Scientist: The target is a bacterial SpoVT-AbrB domain-containing protein: MKIRILGNSLRLRLSQSEVANLAEDMHVSDSINFGGRKLIYALQGADVESISAEYNGDIITVNVPESQIREWTASEQVGFDHRQKLTDNSYLNILVEKDFACLVPRKGEEDLFPNPQEGKHK

The starting design is a 78-residue minibinder: GVENLEEMSDREKQELYLSFVYAPNPREKMRRFLKEMKKDAERFGLTKEFVDYLLDVVENKKDGVRYALVVLDNHGVL

Modelled complex:
């Protein structure tokens, strides 16, 4: 699972297997091992009214309403976004997207989503 | 626009990416951007055929704008 943190923006991109696991388990995570500690980043369906991200201990969690996860994982929808208003009146931008293979093939992209209409008129 | 794209920092490209996400009419904004890019596609390491493919997806797929953003980002354009 890819994570990008740039500015006050958090973006997750999921492979085909990760989207499938999210659909089945309502949870997907990955980690960075620093030897004595891990940073965990997770995407999950939860009993919430709106999308939010939180950072507690060594875990970044993006919570999404379960119905939205079910709809997204079962559809051709590429992604969704939310602007979480913070207590200082700034915003955290949250993006969640399916990850697509480059049209010029690269190693390690075999589990990424195929490009739409590729081979449509075989 | 596309004239300054090669000179943009990663932070500026992130802001451009978000400007499509939050645009009042994301499809129209992406259509204009891709049409300008097509005029000089090789400058960005792309073919005119690639840009036409993205235009087709933007016009004909429900979430075509988000697809174009992800692919352009993965190709180092955005």
């Amino acid at each position: 699972m890819k994570i990008r943190i740039l500015g006050n923006s958090l973006r997750l991109r999921l492979s085909q297997s990760e989207v499938a696991n999210l659909a089945e388990d309502m949870h997907v995570s990955d980690s960075i091992n620093f030897g004595g500690r891990k940073l965990i980043y997770a995407l999950q369906g939860a009993d919430v009214e709106s999308i939010s991200a939180e950072y507690n201990g060594d875990i970044i969690t993006v919570n999404v309403p379960e119905s939205q996860i079910r709809e997204w994982t079962a559809s051709e929808q590429v992604g969704f976004d939310h602007r979480q208003k913070l207590t200082d009146n700034s915003y955290l931008n949250i993006l969640v997207e399916k990850d697509f293979a480059c049209l010029v093939p690269r190693k390690g992209e075999e589990d990424l989503f195929p490009n739409p209409q590729e081979g449509k008129h075989k | 626009g596309v004239e300054n794209l090669e000179e943009m920092s990663d932070r500026e490209k992130q802001e451009l990416y978000l400007s499509f996400v939050y645009a009042p009419n994301p499809r129209e904004k992406m259509r204009r951007f891709l049409k300008e890019m097509k005029k000089d596609a090789e400058r960005f390491g792309l073919t005119k055929e690639f840009v036409d493919y993205l235009l087709d997806v933007v016009e004909n797929k429900k979430d075509g704008v988000r697809y174009a953003l992800v692919v352009l980002d993965n190709h180092g354009v955005l």

How does it sit on the target?

Colleague: Every structure and binding outcome here is computed, not measured. Binder helix 4 is central: its Asp73 forms salt bridges with target Arg4, Arg11 and Arg13, and its Arg66 with target Asp81 and Glu97. Helix 1 lies across the target's strands, while helix 3 meets target loop residues Leu103 and Pro116.

Scientist: Is it true that R11Y/L18D binds more poorly than this starting template?

Colleague: Yes, it is predicted to bind worse. Binder Tyr11 rests against target Leu6 and Gly7, which the arginine only grazed, but Asp18 gives up leucine's contact with target Leu95. A charge probably suits that hydrophobic spot poorly, though neither mutation is isolated.

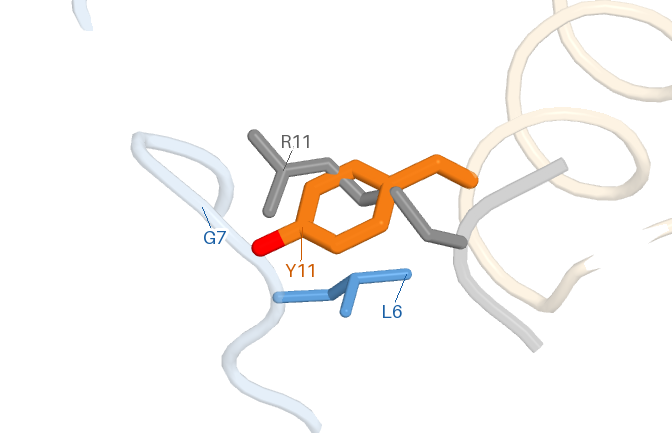
R11Y beside target Leu6 and Gly7, with the old side chain gray, the new one orange and target residues blue. Throughout, dashed lines are the polar contacts of just the one model drawn; the text follows the consensus of the predictions, so the two can differ.

Scientist: Is V21I/K61L/D73I neutral as far as binding goes?

Colleague: No, it is predicted to be very detrimental. Binder Ile73 touches target Arg11 but cannot replace aspartate's salt bridges to the arginine cluster, the likeliest cost. Binder Ile21 hardly reaches target Asp81, and position 61 moves from target Gln117 to Pro116.

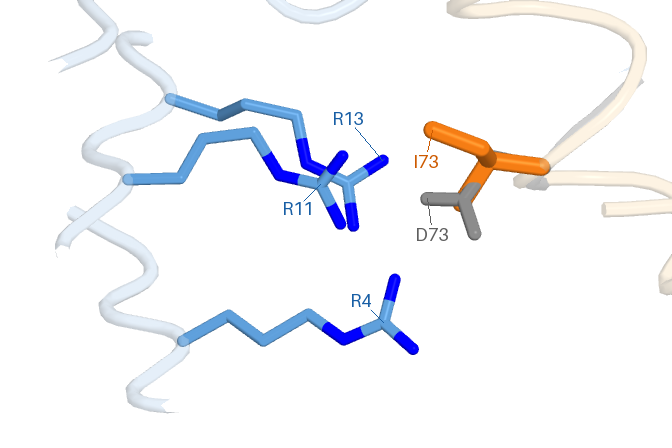
D73I with target Arg4, Arg11 and Arg13.

Scientist: Claim: F50L/D73H is a better binder than the template. Agree or disagree?

Colleague: Disagree; modelled binding is far worse. Binder Leu50 keeps phenylalanine's contact with target Leu103. Binder His73 lies against the target arginines and hydrogen-bonds to Arg11, but the salt bridges disappear, suggesting that polarity cannot stand in for negative charge.

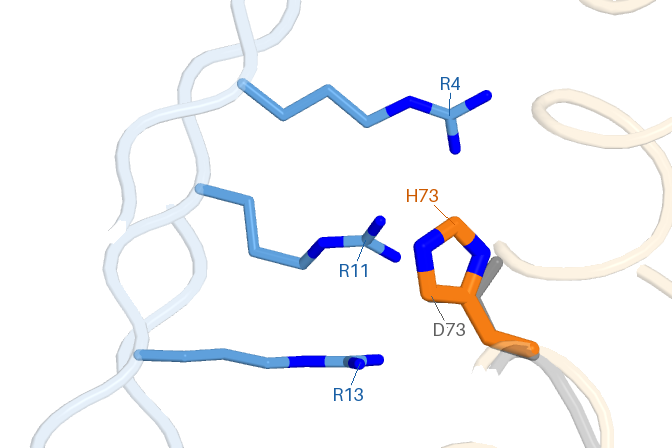
D73H facing target Arg4, Arg11 and Arg13.

Scientist: If Y53M/D56A/D73W were made, would it lose grip on the target?

Colleague: Yes, its grip is expected to loosen greatly. Binder Trp73 covers the arginine cluster without balancing its charge. Binder Met53 also loses tyrosine's hydrogen bond to the backbone of target Pro116, while Ala56 gives up only a marginal contact.

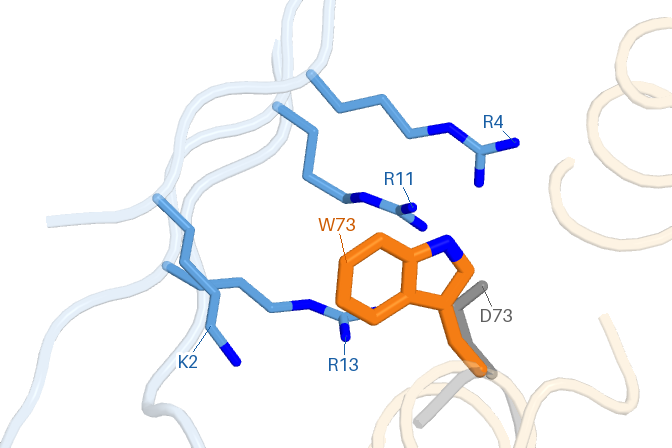
D73W among target Lys2, Arg4, Arg11 and Arg13.

Scientist: Is Y22F/Y53E/V70I a gain or a loss?

Colleague: A predicted loss. Binder Ile70 adds contact with target Phe100, but replacing the tyrosines removes hydrogen bonds to target Asn93 and the Pro116 backbone. Those losses may outweigh the extra packing.

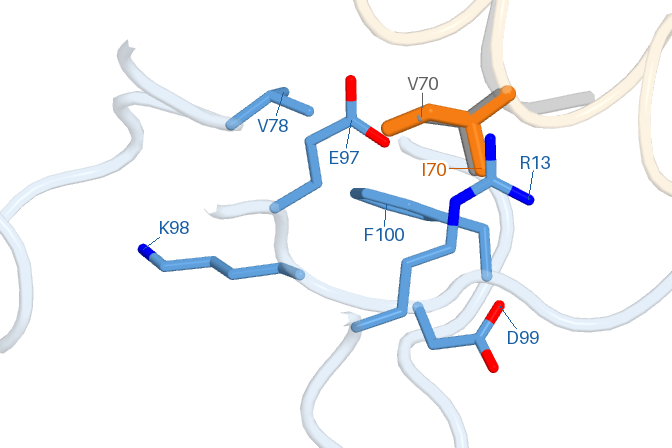
V70I near target Arg13, Glu97 and Phe100.

Scientist: Would L18F/Y22L/D63A bind more poorly than the template?

Colleague: Yes, far more poorly in the prediction. Binder Ala63 cannot make aspartate's hydrogen bonds to the backbone of target Val78 and Gly79, which plausibly anchor the binder's loop. Binder Leu22 also lets go of target Arg83 and Asn93, while Phe18 still meets target Leu95.

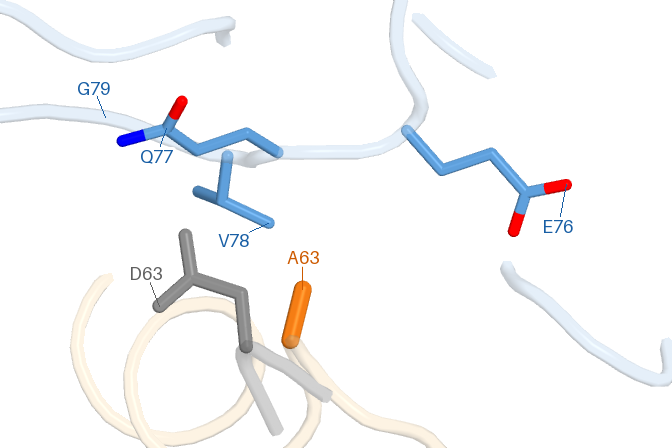
D63A beside target Gln77, Val78 and Gly79.

Scientist: Is Q14A/Y17F/Y22R a neutral step?

Colleague: No, it is computed to be detrimental. Binder Ala14 loses hydrogen bonds to target Arg4 and Ser9, and binder Phe17, lacking a hydroxyl, loses those to target Arg13 and Glu97. Binder Arg22 gains a salt bridge with target Asp81, but repulsion from neighbouring Arg83 may offset it.

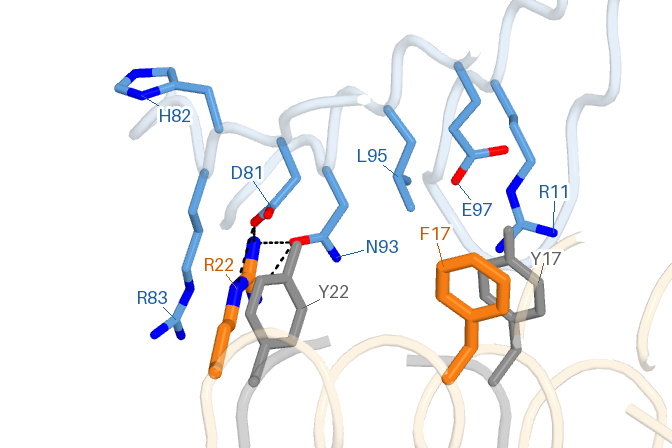
Y17F and Y22R with target Arg11, Asp81, Arg83 and Glu97.

Scientist: Suppose I claim that Y53N/N74Y beats the template. Do you agree?

Colleague: I disagree; it is predicted to bind worse. Binder Tyr74 trades asparagine's hydrogen bonds to target Arg13, Asp99 and the Phe100 backbone for packing. Binder Asn53 leaves target Leu103 and Pro116 for Phe113. The binder also shifts on the target, making blame hard to assign.

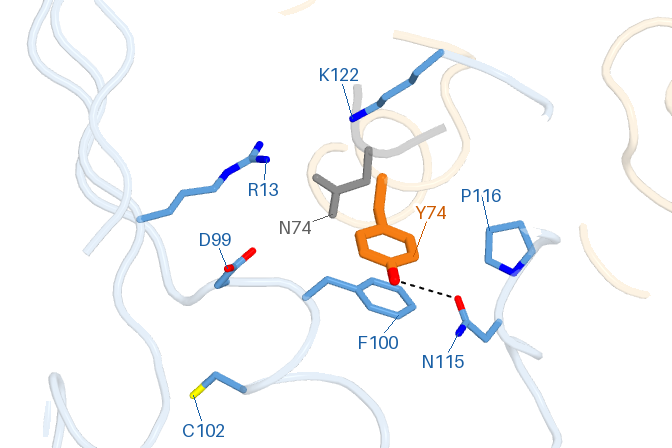
N74Y near target Arg13, Asp99, Phe100 and Pro116.

Scientist: Would Y22H/D63Q/D73Q lose grip?

Colleague: Yes, its predicted grip is much looser. This variant cannot be placed reliably on the target, so its contacts offer no explanation. Losing the charge at binder position 73 would fit the earlier steps.

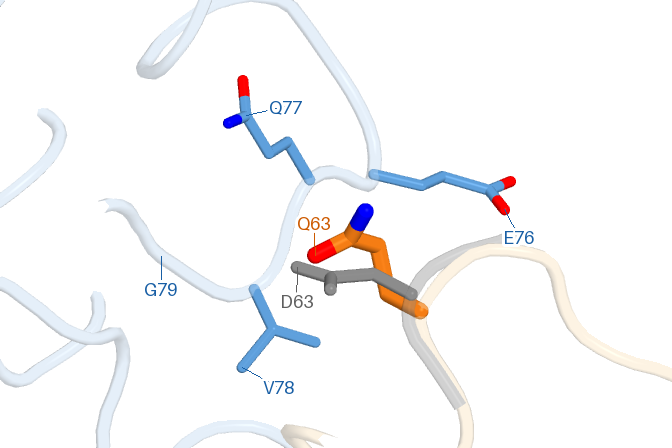
D63Q with target Gln77, Val78 and Gly79.

Scientist: In your view, is Y22W/H75S a gain or a loss?

Colleague: Seemingly a wash in modelled binding, so the template stays. Binder Trp22 still lies against target Arg83 and hydrogen-bonds to Asp81 instead of Asn93. Binder Ser75 drops histidine's contact with target Cys102. Either both changes matter little or they cancel.

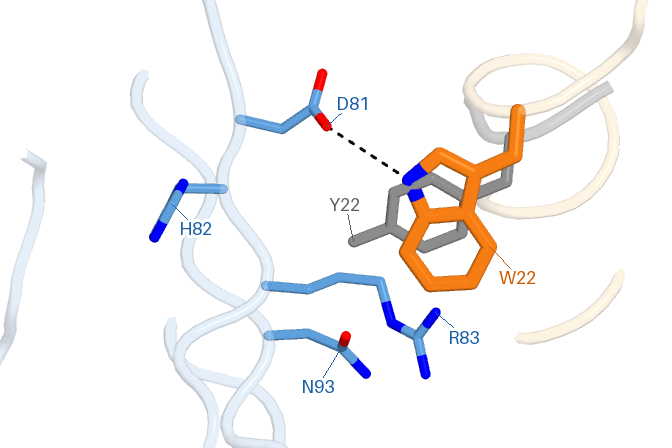
Y22W beside target Asp81, Arg83 and Asn93.

Scientist: Is it true that F50E/N60S/D63Q binds more poorly than the template?

Colleague: No, it is predicted to bind more strongly, and it becomes the template. Binder Glu50 still touches target Leu103, Ser60 remains peripheral, and Gln63 keeps the hydrogen bond to target Val78 but not Gly79. Those contacts hardly explain a gain. It may come from new hydrophobic packing elsewhere: binder Leu54 and Val71 now reach target Leu103, and binder Val70 reaches target Phe100.

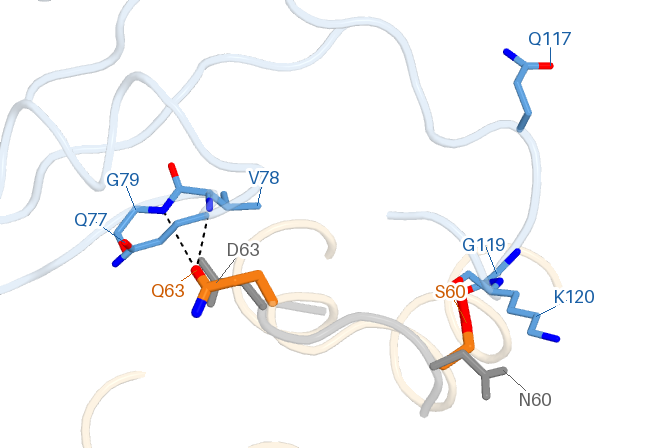
D63Q and N60S with target Val78, Gly79, Gln117 and Lys120.

Scientist: Is K62P/Q63D neutral on that template?

Colleague: No, it is predicted to be beneficial, and both mutations carry forward. The restored binder Asp63 regains its hydrogen bond to the backbone of target Gly79, which binder Arg66 also touches again. Binder Pro62, like the lysine, has no lasting target contact, though it might stiffen the loop. Either mutation could be responsible.

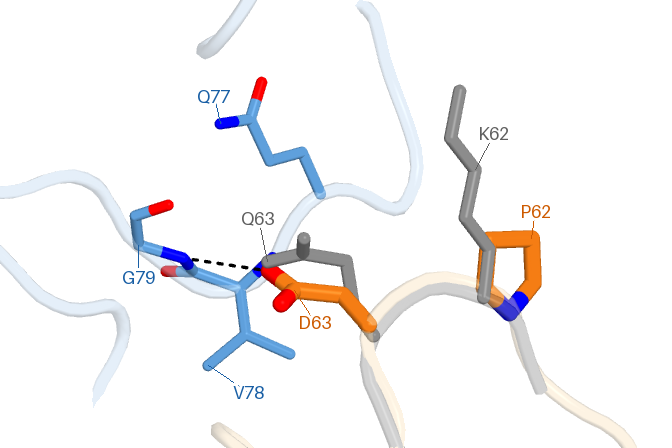
Q63D and K62P near target Gln77, Val78 and Gly79.

Scientist: Claim: D63K/R66L/Y67F binds better than the template. Agree or disagree?

Colleague: Disagree; computed binding is far worse. Binder Lys63 loses the hydrogen bonds to the target backbone, Leu66 the salt bridges to target Asp81 and Glu97, and Phe67 the hydrogen bond to target Asn115. The remaining packing apparently cannot make up for so much polar pairing.

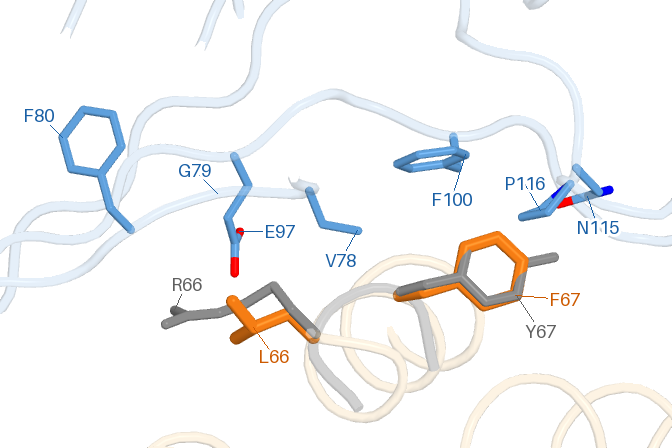
R66L and Y67F with target Val78, Glu97, Phe100 and Asn115.

Scientist: If R66F/Y67R were made, would it lose grip?

Colleague: No, its grip is expected to stay about the same, and the template is kept. Binder Phe66 loses the salt bridges but adds contact with target Leu95, while binder Arg67 retains contact with target Phe100 and the hydrogen bond to Asn115. Those salt bridges therefore look replaceable, at least in this combination.

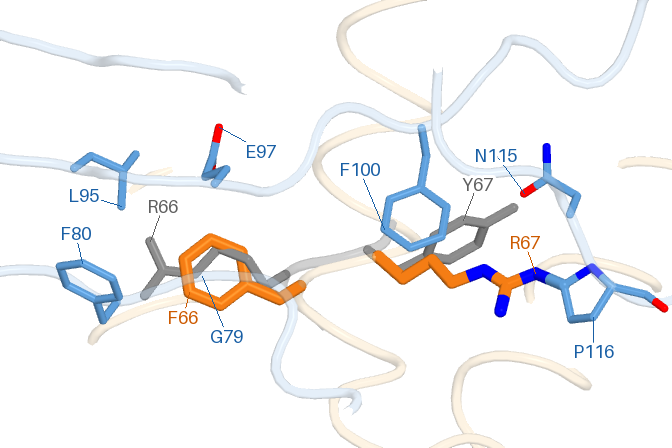
R66F and Y67R with target Leu95, Glu97, Phe100 and Asn115.

Scientist: Does Y67M/V71L count as a gain or a loss?

Colleague: A loss, by the prediction. Binder Met67 still meets target Phe100 and Pro116 but lacks the hydrogen bond to Asn115, while binder Leu71 touches target Leu103 as valine did. Tyrosine and arginine both supply that bond, which hints that it matters.

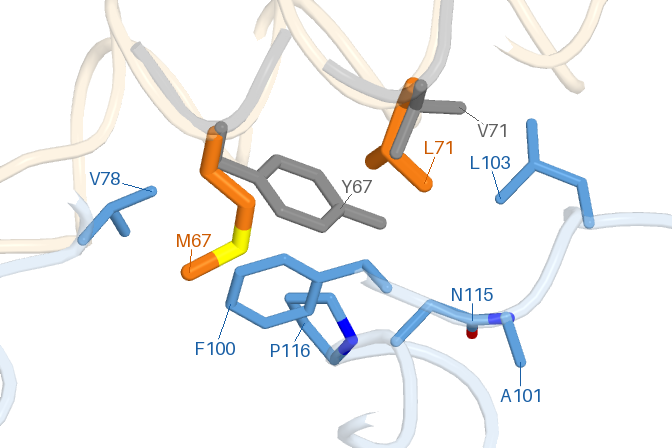
Y67M and V71L near target Phe100, Leu103, Asn115 and Pro116.

Scientist: Is Q14T/L69Q/V70M a poorer binder than the template?

Colleague: Yes, it is predicted to be much poorer. Binder Met70 loses valine's contact with target Glu97, and binder Asn74 loses its hydrogen bond to target Asp99, so the longer side chain may disturb this patch. Binder Thr14 still touches target Leu6, and position 69 has little contact to lose. The contacts only partly explain so large a drop.

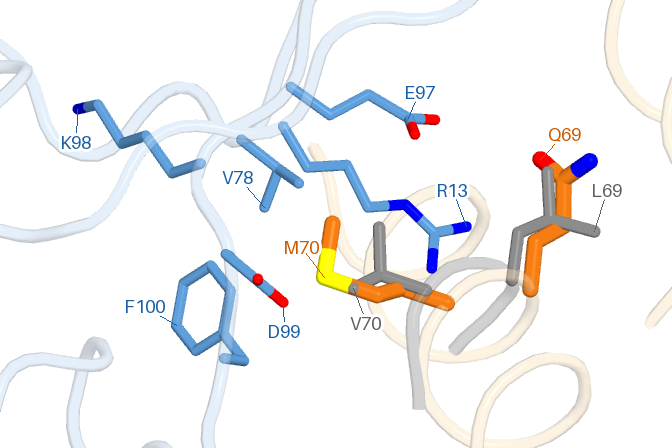
V70M and L69Q with target Arg13, Glu97, Asp99 and Phe100.

Scientist: Is L18R/Y22S/V70A neutral for binding?

Colleague: No, it is modelled as strongly detrimental. Binder Ala70 no longer reaches target Arg13 or Phe100, Ser22 loses the tyrosine's contacts, and Arg18 leaves target Leu95 for Asn93. Thinner packing along both helices is the likely cause.

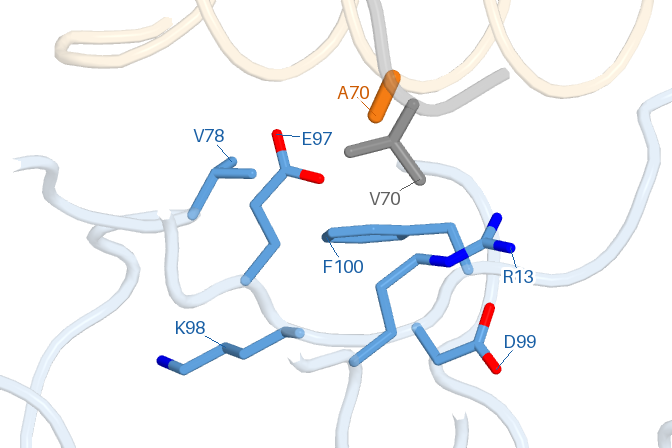
V70A beside target Arg13, Glu97 and Phe100.

Scientist: Claim: V57I/N74F improves on the template. Do you agree?

Colleague: I disagree; predicted binding is far worse. Binder Ile57 keeps target Pro116 and adds Gln117. Binder Phe74 rests against target Cys102 and Arg106 but forfeits the hydrogen bonds to Arg13, Asp99, Phe100 and Arg106. As with tyrosine there, a ring seems a poor substitute for a small amide that both donates and accepts hydrogen bonds.

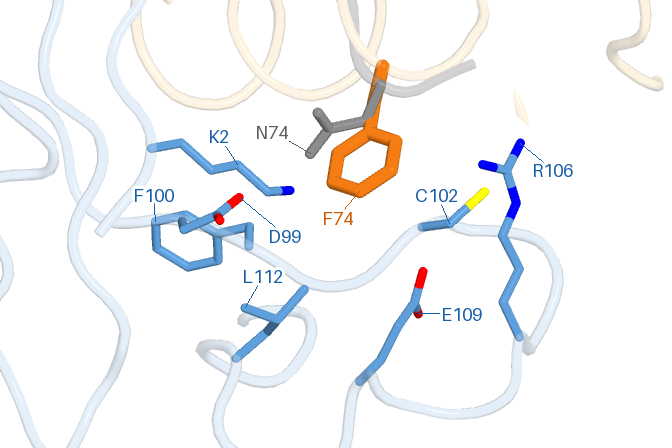
N74F near target Asp99, Phe100, Cys102 and Arg106.

Scientist: Which design is best overall?

Colleague: The one carrying F50E/N60S/K62P, with binder Asp63 restored: GVENLEEMSDREKQELYLSFVYAPNPREKMRRFLKEMKKDAERFGLTKEEVDYLLDVVESKPDGVRYALVVLDNHGVL

It is predicted to bind far better than the start, and its interface is modelled with confidence.

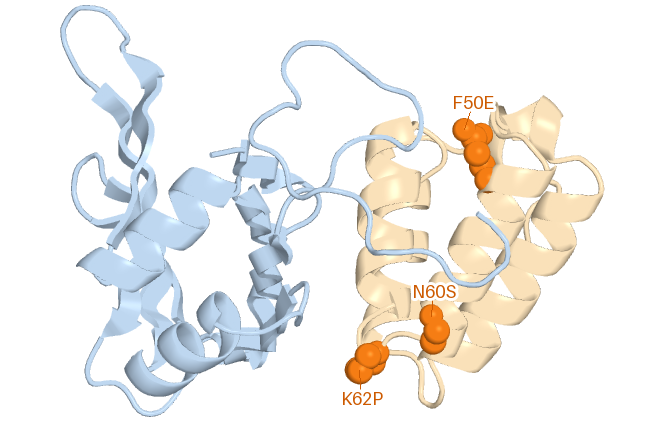
The final complex, with the target pale blue, the binder pale orange and the side chains of F50E/N60S/K62P as orange spheres.

Scientist: So what does this target want from a binder?

Colleague: The predictions favor a negative charge at binder position 73, facing target Arg4, Arg11 and Arg13; every step replacing that aspartate fares far worse. They also favor short hydrogen-bonding side chains at Asn74 and Asp63, valine at 70, and a residue at 67 that both packs and hydrogen-bonds to target Asn115.

Around that core, they favor binder Tyr17 and Tyr53 for hydrogen bonds, Leu18 against target Leu95, and Leu54 and Val71 against target Leu103. Binder positions 22 and 66 appear to allow some large substitutes, such as tryptophan and phenylalanine respectively.

The changes to avoid in the binder are neutralizing 73, putting a ring at 74, placing alanine or lysine at 63, and removing several polar contacts together. Every step combines mutations, so each preference for a single position remains an inference.